The target was 3-aminobutyryl-CoA ammonia lyase, from bacteria.

Target sequence: MTEAFLRVRVGSEDAHYGTIAAGAFVMQLFGDLATEITVRRDGDEGLLRAYESVEFLAPVRPGDFLECRARMIREGKTSRTFAAEAWKVVTTRQDLGESAADVLEEPVLVARAVGTTVVQAHLQRKTGAGAGSDRASS

Starting nanobody, numbered sequentially along the chain: QVQLVESGGGLVRTGGSLRLSCAASGSGIDISAAKWYRQAPGLQREWIATIFAVFQDYYASSVEGRFTGSRENEETVYLYLNNLEPEDTAVYYCEVTILGELRDYWGQGTQVTVSS

Computed backbone of the complex, before any changes:
């Protein structure tokens, strides 16, 4: 239902000597998706409280393309739990040349996580169905 | 917990078509990706397609243009096999990634046999 996605080319500014801190970058992407979810649900950016789980399953390098998805999977009065994942779909081929790259035949799951954002009740602005009251169509 | 069942295989003649099904049952199922593989006797397992919930689908070159996948709903993915040839004979497997789960799920496979 409430979900968000993005596609990004991995930038080089996070790399040292041709490597990247894949974990930090991917966590930034998941944070952006979580924010969009609470904006869509509540009209508020929320505050990321915690991750229940995070897995980093494959390396990510500058020039790779990632497709990321997140969806709200549980909600309480103020909590919004989301699940997120990132898939690599284009990989660099610096072994074949400085500018070489391939579209992966088989996309690779590079990370997944489950986390929770909090939106305090007084900040919730009723931006979606199931926010606790009537629908706009009355 | 989650149970995954592939079905829809069978015996068909060259040029025939089949629809394979990959269905997950359980609480809160949201298949984010279904990876299709096949394995012929004596050969290694071959990836043939990845069907995403929200991204474009990907196909191995050996099947592109002949096989097409679709996600029917959150719990079920189809793979349509068209213009089948004897070399497509294999056991077909579906491995699913379910959003929010920490592991992937796979089934027992469904046999496809293509006769001359």

All structures and outcomes here were computed rather than measured, so real binding may differ.

Relative to the starting design, the variant with L102F and R103E in CDR3 was predicted to bind far better. L102 had packed against target S53 and formed a backbone hydrogen bond to target R112. F102 kept both and spread across target V54, E55, A113 and V114, suggesting that a broad ring suited this strand surface. Position 103 only grazed R112 with either charge. The mutations were not separated, and both passed into the new parent.

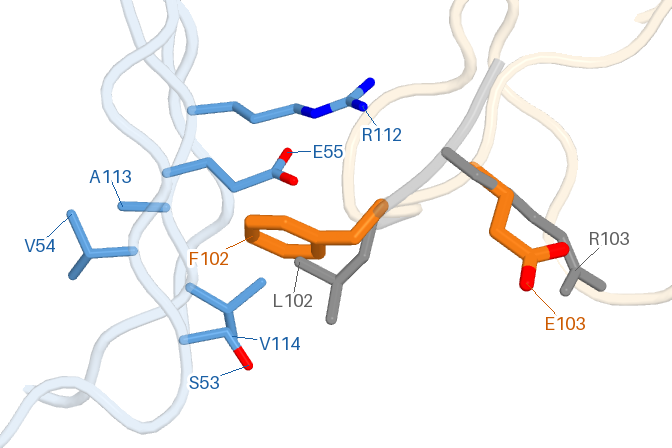
L102F and R103E with target S53, V54, E55, R112, A113 and V114; old side chains are gray, new ones orange and target residues blue. Dashes in these pictures mark polar contacts in a single prediction; some don't hold up in repeat predictions, and the text doesn't count them.

With D30Y in CDR1, the binder was expected to hold the target more tightly. D30 had formed salt bridges with target R69 and R71 and packed on the latter. Y30 packed on both and hydrogen-bonded to R69. An aromatic ring can lie favorably against arginine, which may have outweighed the lost charge pairing. The binder's own R71 also no longer sat near the like-charged target R69. D30Y was carried forward.

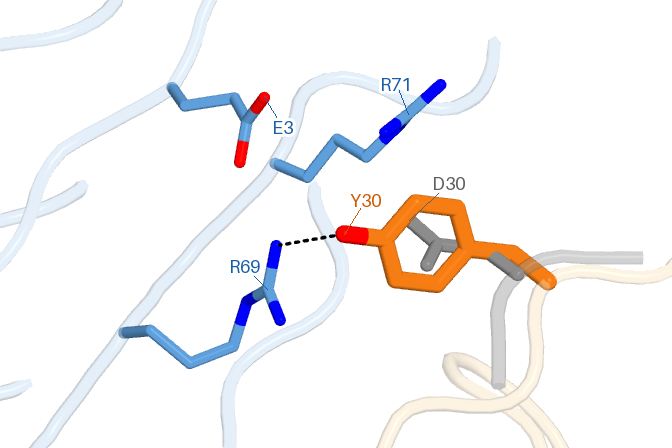
D30Y with target E3, R69 and R71.

The computed effect of G100Y and F102Q, both in CDR3, was strongly unfavorable. G100 had just brushed target A83 and V114, next to the patch covered by F102. The variant could not be placed reliably on the target. Added bulk at 100 or loss of the ring at 102 could have been responsible, and neither was kept.

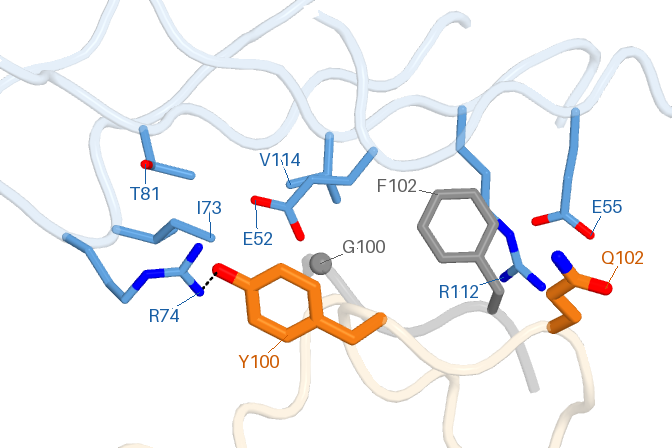
G100Y and F102Q with target residues including E55, I73, R112 and V114.

F52W in CDR2 sharply reduced predicted target engagement. F52 had packed against target W87 and P107, and with tryptophan no dependable binding arrangement emerged. Since this was the only mutation, being aromatic was evidently not enough here; the larger indole may not have fitted the space.

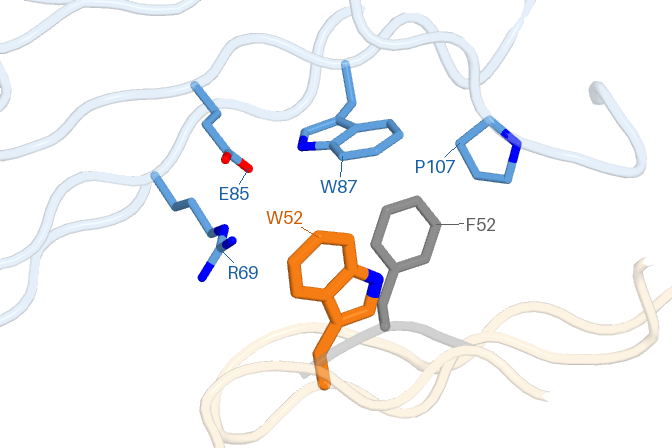
F52W with target R69, E85, W87 and P107.

Modelled binding by the variant with T50I in CDR2 and F102W in CDR3 trailed the parent's by a wide margin. T50 had sat at the fringe of target E106 and P107, while F102 lay across the strands bearing S53 and V114. The variant's position on the target was uncertain. Either enlarged side chain might have crowded the interface, and both were dropped.

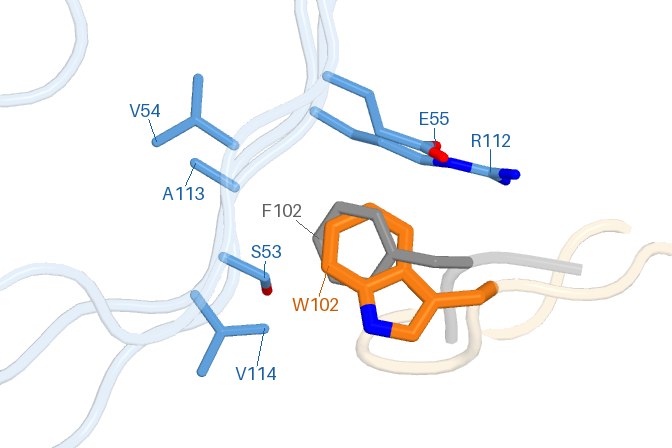
F102W with target S53, V54, E55, R112, A113 and V114.

Compared with the parent, F55P with Y59R, both in CDR2, was predicted to bind far worse. F55 had covered target E67, C68, R69 and W87, whereas P55 reached only target F5. Position 59 went from grazing target E105 to having no lasting contact. Contacts with target R69 also shifted from binder Y30 and L99 to binder F52 and V54. Proline may have both removed packing surface and reshaped the loop, though its effect was not isolated.

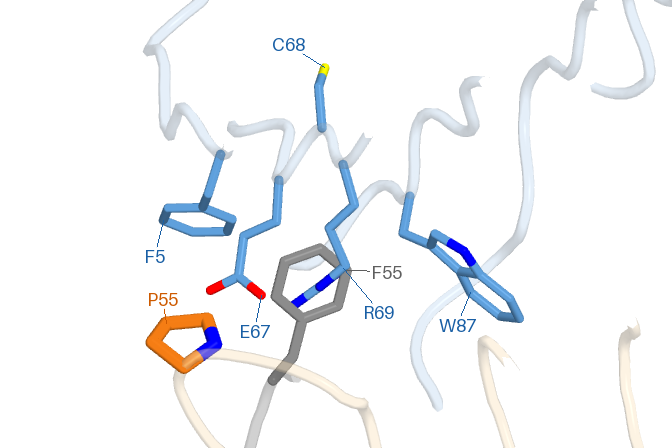
F55P with target F5, E67, C68, R69 and W87.

Given F52L in CDR2 and D104R in CDR3, the binder was expected to grip much more loosely. No convincing complex was found. Leucine removed the ring that had rested on target W87 and P107, while arginine put a positive charge where D104 had paired with target R112. Poorer packing and repulsion were both plausible, and the parent stayed.

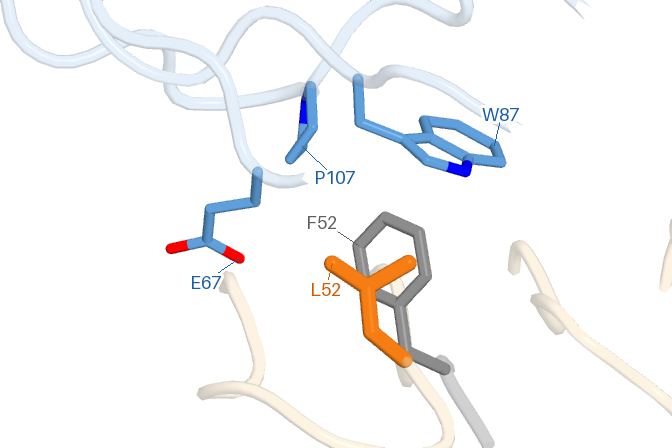
F52L with target E67, W87 and P107.

A53T in CDR2 had essentially no computed effect on binding. Alanine had only skimmed target R69, and the threonine hydrogen-bonded to it. Binder Y58 gained a hydrogen bond to target E67, but Y30 stopped packing on R69. The gains may have been offset by that loss, or been worth little in competition with water. A53T was not adopted.

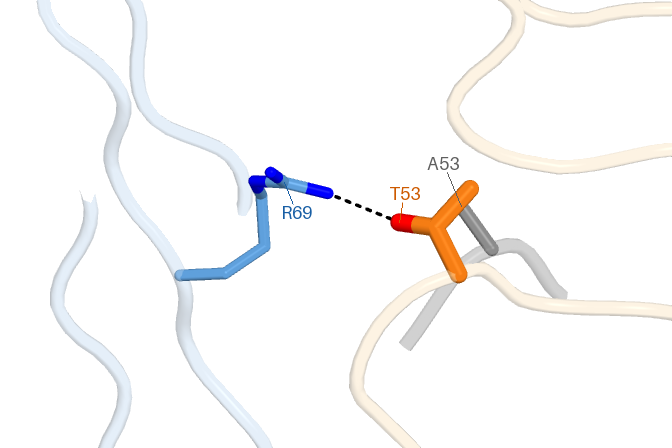
A53T with target R69.

Predicted engagement fell steeply with Y58N in CDR2 and D104L in CDR3. Y58 had packed on target V89 and P107, a nonpolar patch that a short asparagine would probably cover poorly. Leucine could not replace the salt bridge from D104 to target R112. The variant had no trustworthy placement, so the cost could not be assigned to either mutation.

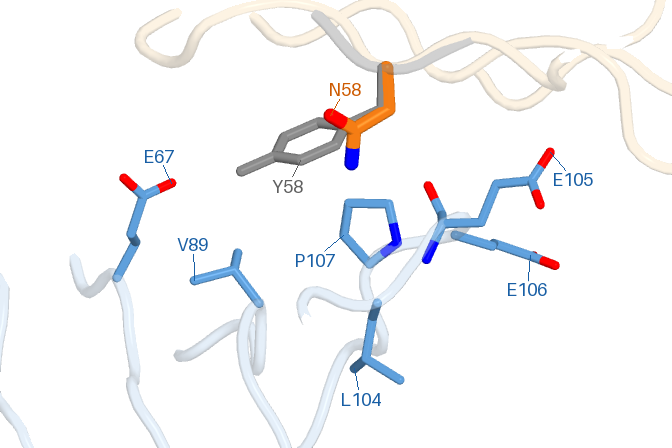
Y58N, laid onto the parent's pose, with target E67, V89, L104, E105, E106 and P107.

Modelled binding by the G100V variant, mutated in CDR3, fell far short of the parent's. Despite glycine's minimal contact with target A83 and V114, this mutation alone left the complex poorly defined. The loop may have needed a backbone shape that glycine adopts easily, or lacked room for a side chain. Either reading also fitted the earlier variant containing G100Y.

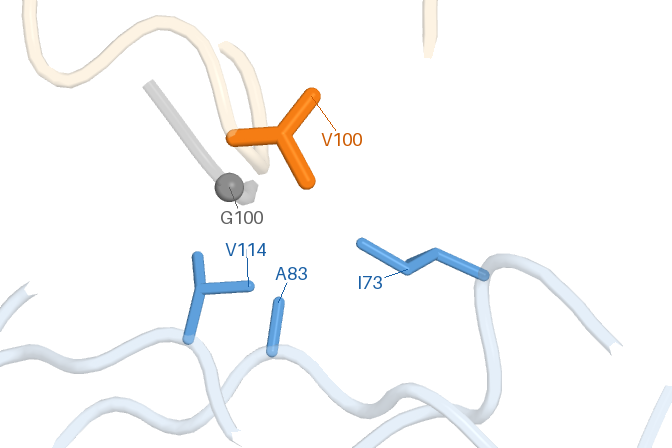
G100V with target I73, A83 and V114.

Against the parent, V54E in CDR2 with T97Y in CDR3 was predicted to bind much worse. Binder V54 had packed on target F5 and R69. Glutamate kept the R69 contact, but lost F5 and brought its charge close to target E3. Y97 touched target W87, as threonine had, and also reached L109. Repulsion at 54 or crowding at 97 may have outweighed the extra packing, and both mutations were discarded.

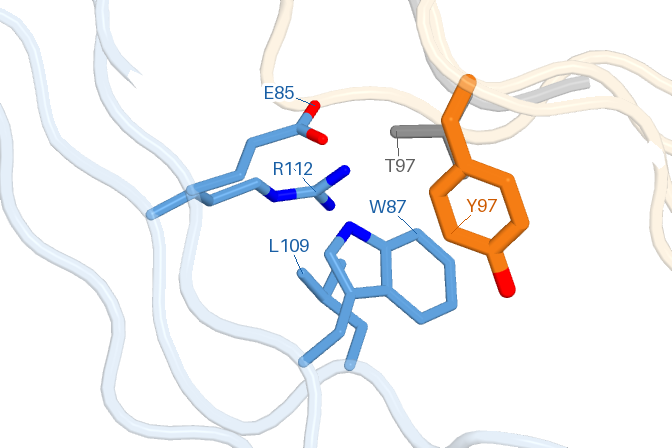
T97Y with target E85, W87, L109 and R112.

Carrying T50N in CDR2 and I98T in CDR3, the binder was expected to attach far more weakly, and it could not be positioned with any certainty. T50 had only bordered target E106 and P107, and I98 had made no persistent target contact. The contacts did not explain the result; these residues may have supported the binder's own loops.

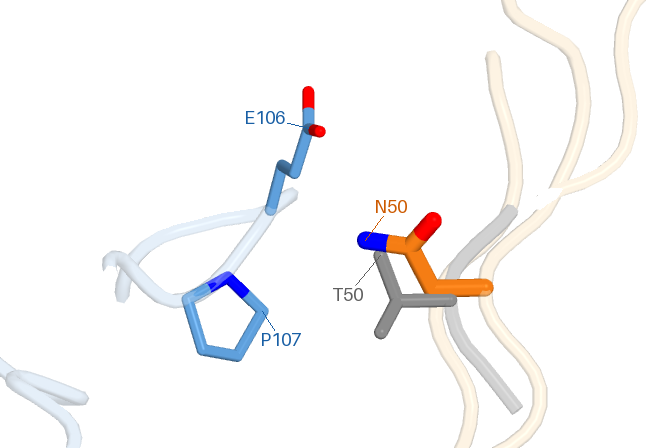
T50N with target E106 and P107.

The computed effect of Y30K in CDR1 with L99Q in CDR3 was heavily unfavorable. Y30 and L99 had both packed on target R69 and R71, with L99 also touching A83 and E85. No reliable arrangement was obtained for the variant. Lysine would bring positive charge toward the arginines, and glutamine would replace a nonpolar contact without supplying a countercharge. Either could have contributed.

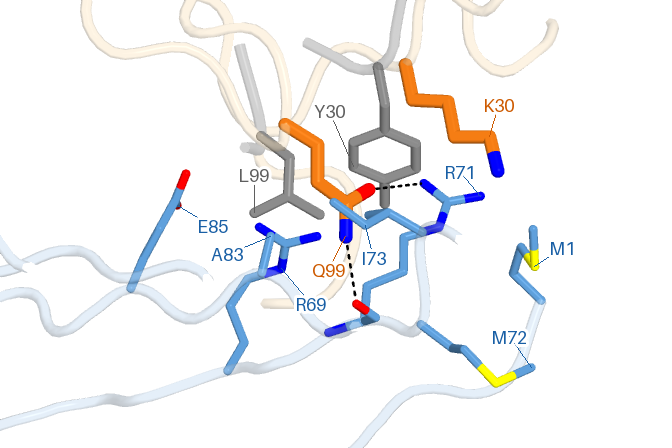
Y30K and L99Q with target residues including R69, R71, A83 and E85.

L99E and F102L in CDR3 together greatly reduced predicted engagement. E99 formed salt bridges with target R69 and R71 and packed on R71, I73 and A83. However, Y30 lost hold of R69, and binder E74 lost a salt bridge to target R71. L102 kept the backbone hydrogen bond to target R112 but packed only on E55, leaving most of the phenylalanine's patch uncovered. The new salt bridges were not enough to rescue the pair.

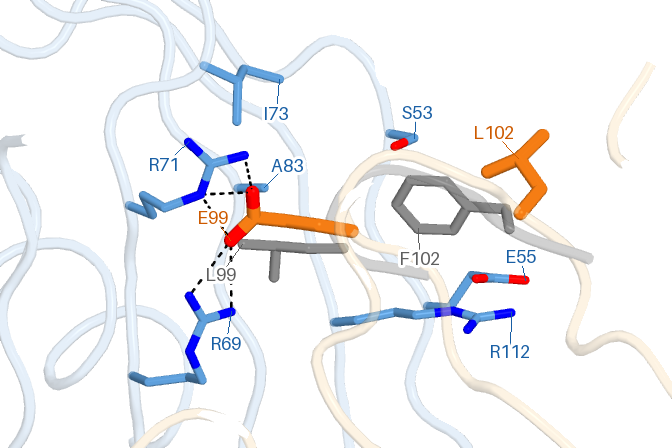
L99E and F102L with target residues including E55, R69, R71, A83 and R112.

Modelled binding by the variant with Y58R in CDR2 and L99D in CDR3 surpassed the parent's. R58 preserved the tyrosine's packing on target V89 and P107 and added a hydrogen bond to the backbone of target L104. D99 kept leucine's contact with target A83 and formed salt bridges with R69 and R71, although it lay near the like-charged E85.

Binder Y30 and E74 lost the same contacts as in the preceding variant, so those losses alone probably did not explain that decline; F102L or the longer acid at 99 seemed likelier causes. Y58R and L99D entered the parent together, with their separate contributions unknown.

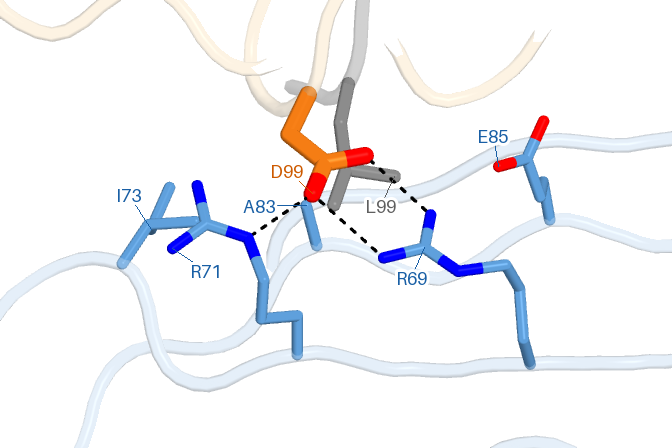
L99D with target R69, R71, I73, A83 and E85.

Relative to this parent, F55I in CDR2 with F102D in CDR3 was predicted to bind far worse. I55 still touched target E67 and W87 but lost C68 and R69. D102 retained the backbone hydrogen bond to target R112 and none of the packing on S53, E55 and V114. Both rings had given way to smaller side chains, and the lost coverage probably accounted for the drop. Neither mutation was retained.

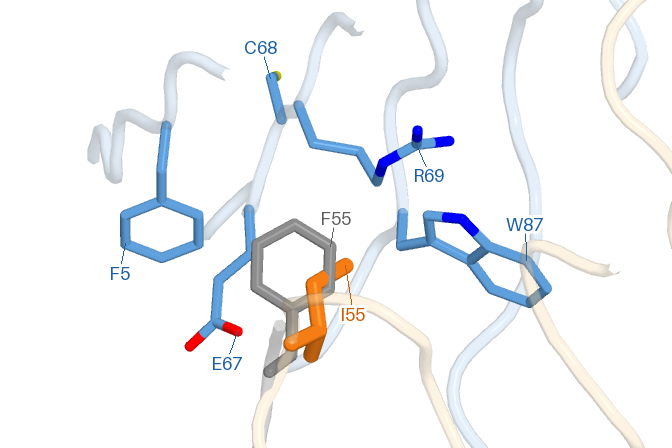
F55I with target F5, E67, C68, R69 and W87.

With A34V in CDR1 and E101K in CDR3, the binder was expected to hold the target about as before. Position 34 made no regular target contact with either residue, and position 101 stayed at the edge of target R112. The salt bridge from binder D104 to R112 disappeared without an evident penalty, suggesting that it was not essential. The parent was left unchanged.

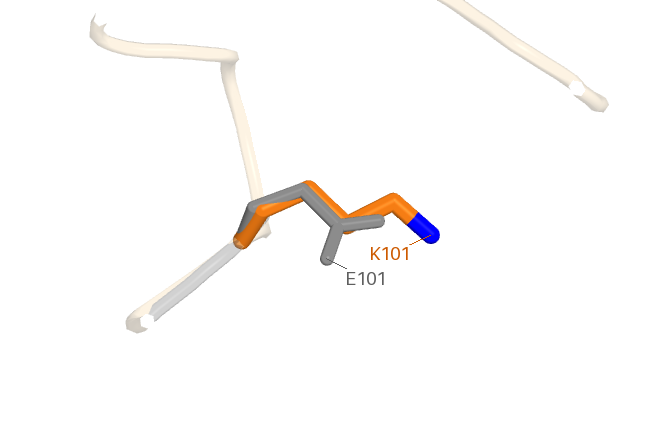
E101K, with no target residue close enough to be drawn.

The best design overall carried D30Y, Y58R, L99D, L102F and R103E. Its interface was modelled with confidence, and it was predicted to bind far better than the starting nanobody.

Final sequence: QVQLVESGGGLVRTGGSLRLSCAASGSGIYISAAKWYRQAPGLQREWIATIFAVFQDRYASSVEGRFTGSRENEETVYLYLNNLEPEDTAVYYCEVTIDGEFEDYWGQGTQVTVSS

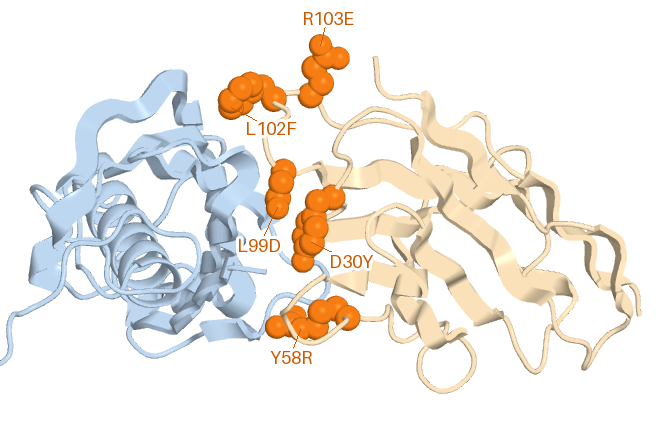
The final complex, with the target in pale blue, the binder in pale orange and side chains that differ from the start as orange spheres.

Overall, the predictions favored aromatic cover over the target's strands: binder F102 on S53, E55 and V114, F55 on E67 through R69 and W87, and F52 on W87 and P107. Near target R69 and R71, they favored tyrosine at binder position 30 and aspartate at 99. The aspartate was tested only with arginine at 58, whose long side chain packed on target V89 and P107 while reaching the L104 backbone. Binder S32 with target E85, and binder K35, Y37 and W47 around target E105 and E106, also supported the modelled interface but were never varied.

The clearest mutations to avoid were F52W and G100V, each predicted to be very costly alone. Evidence from paired mutations also argued against replacing F55 or F102, changing T50, or placing like charges near target E3 or the arginines. Added hydrogen bonds and salt bridges did not guarantee a predicted gain, and the favored design combined them with well-fitted rings and glycine at 100.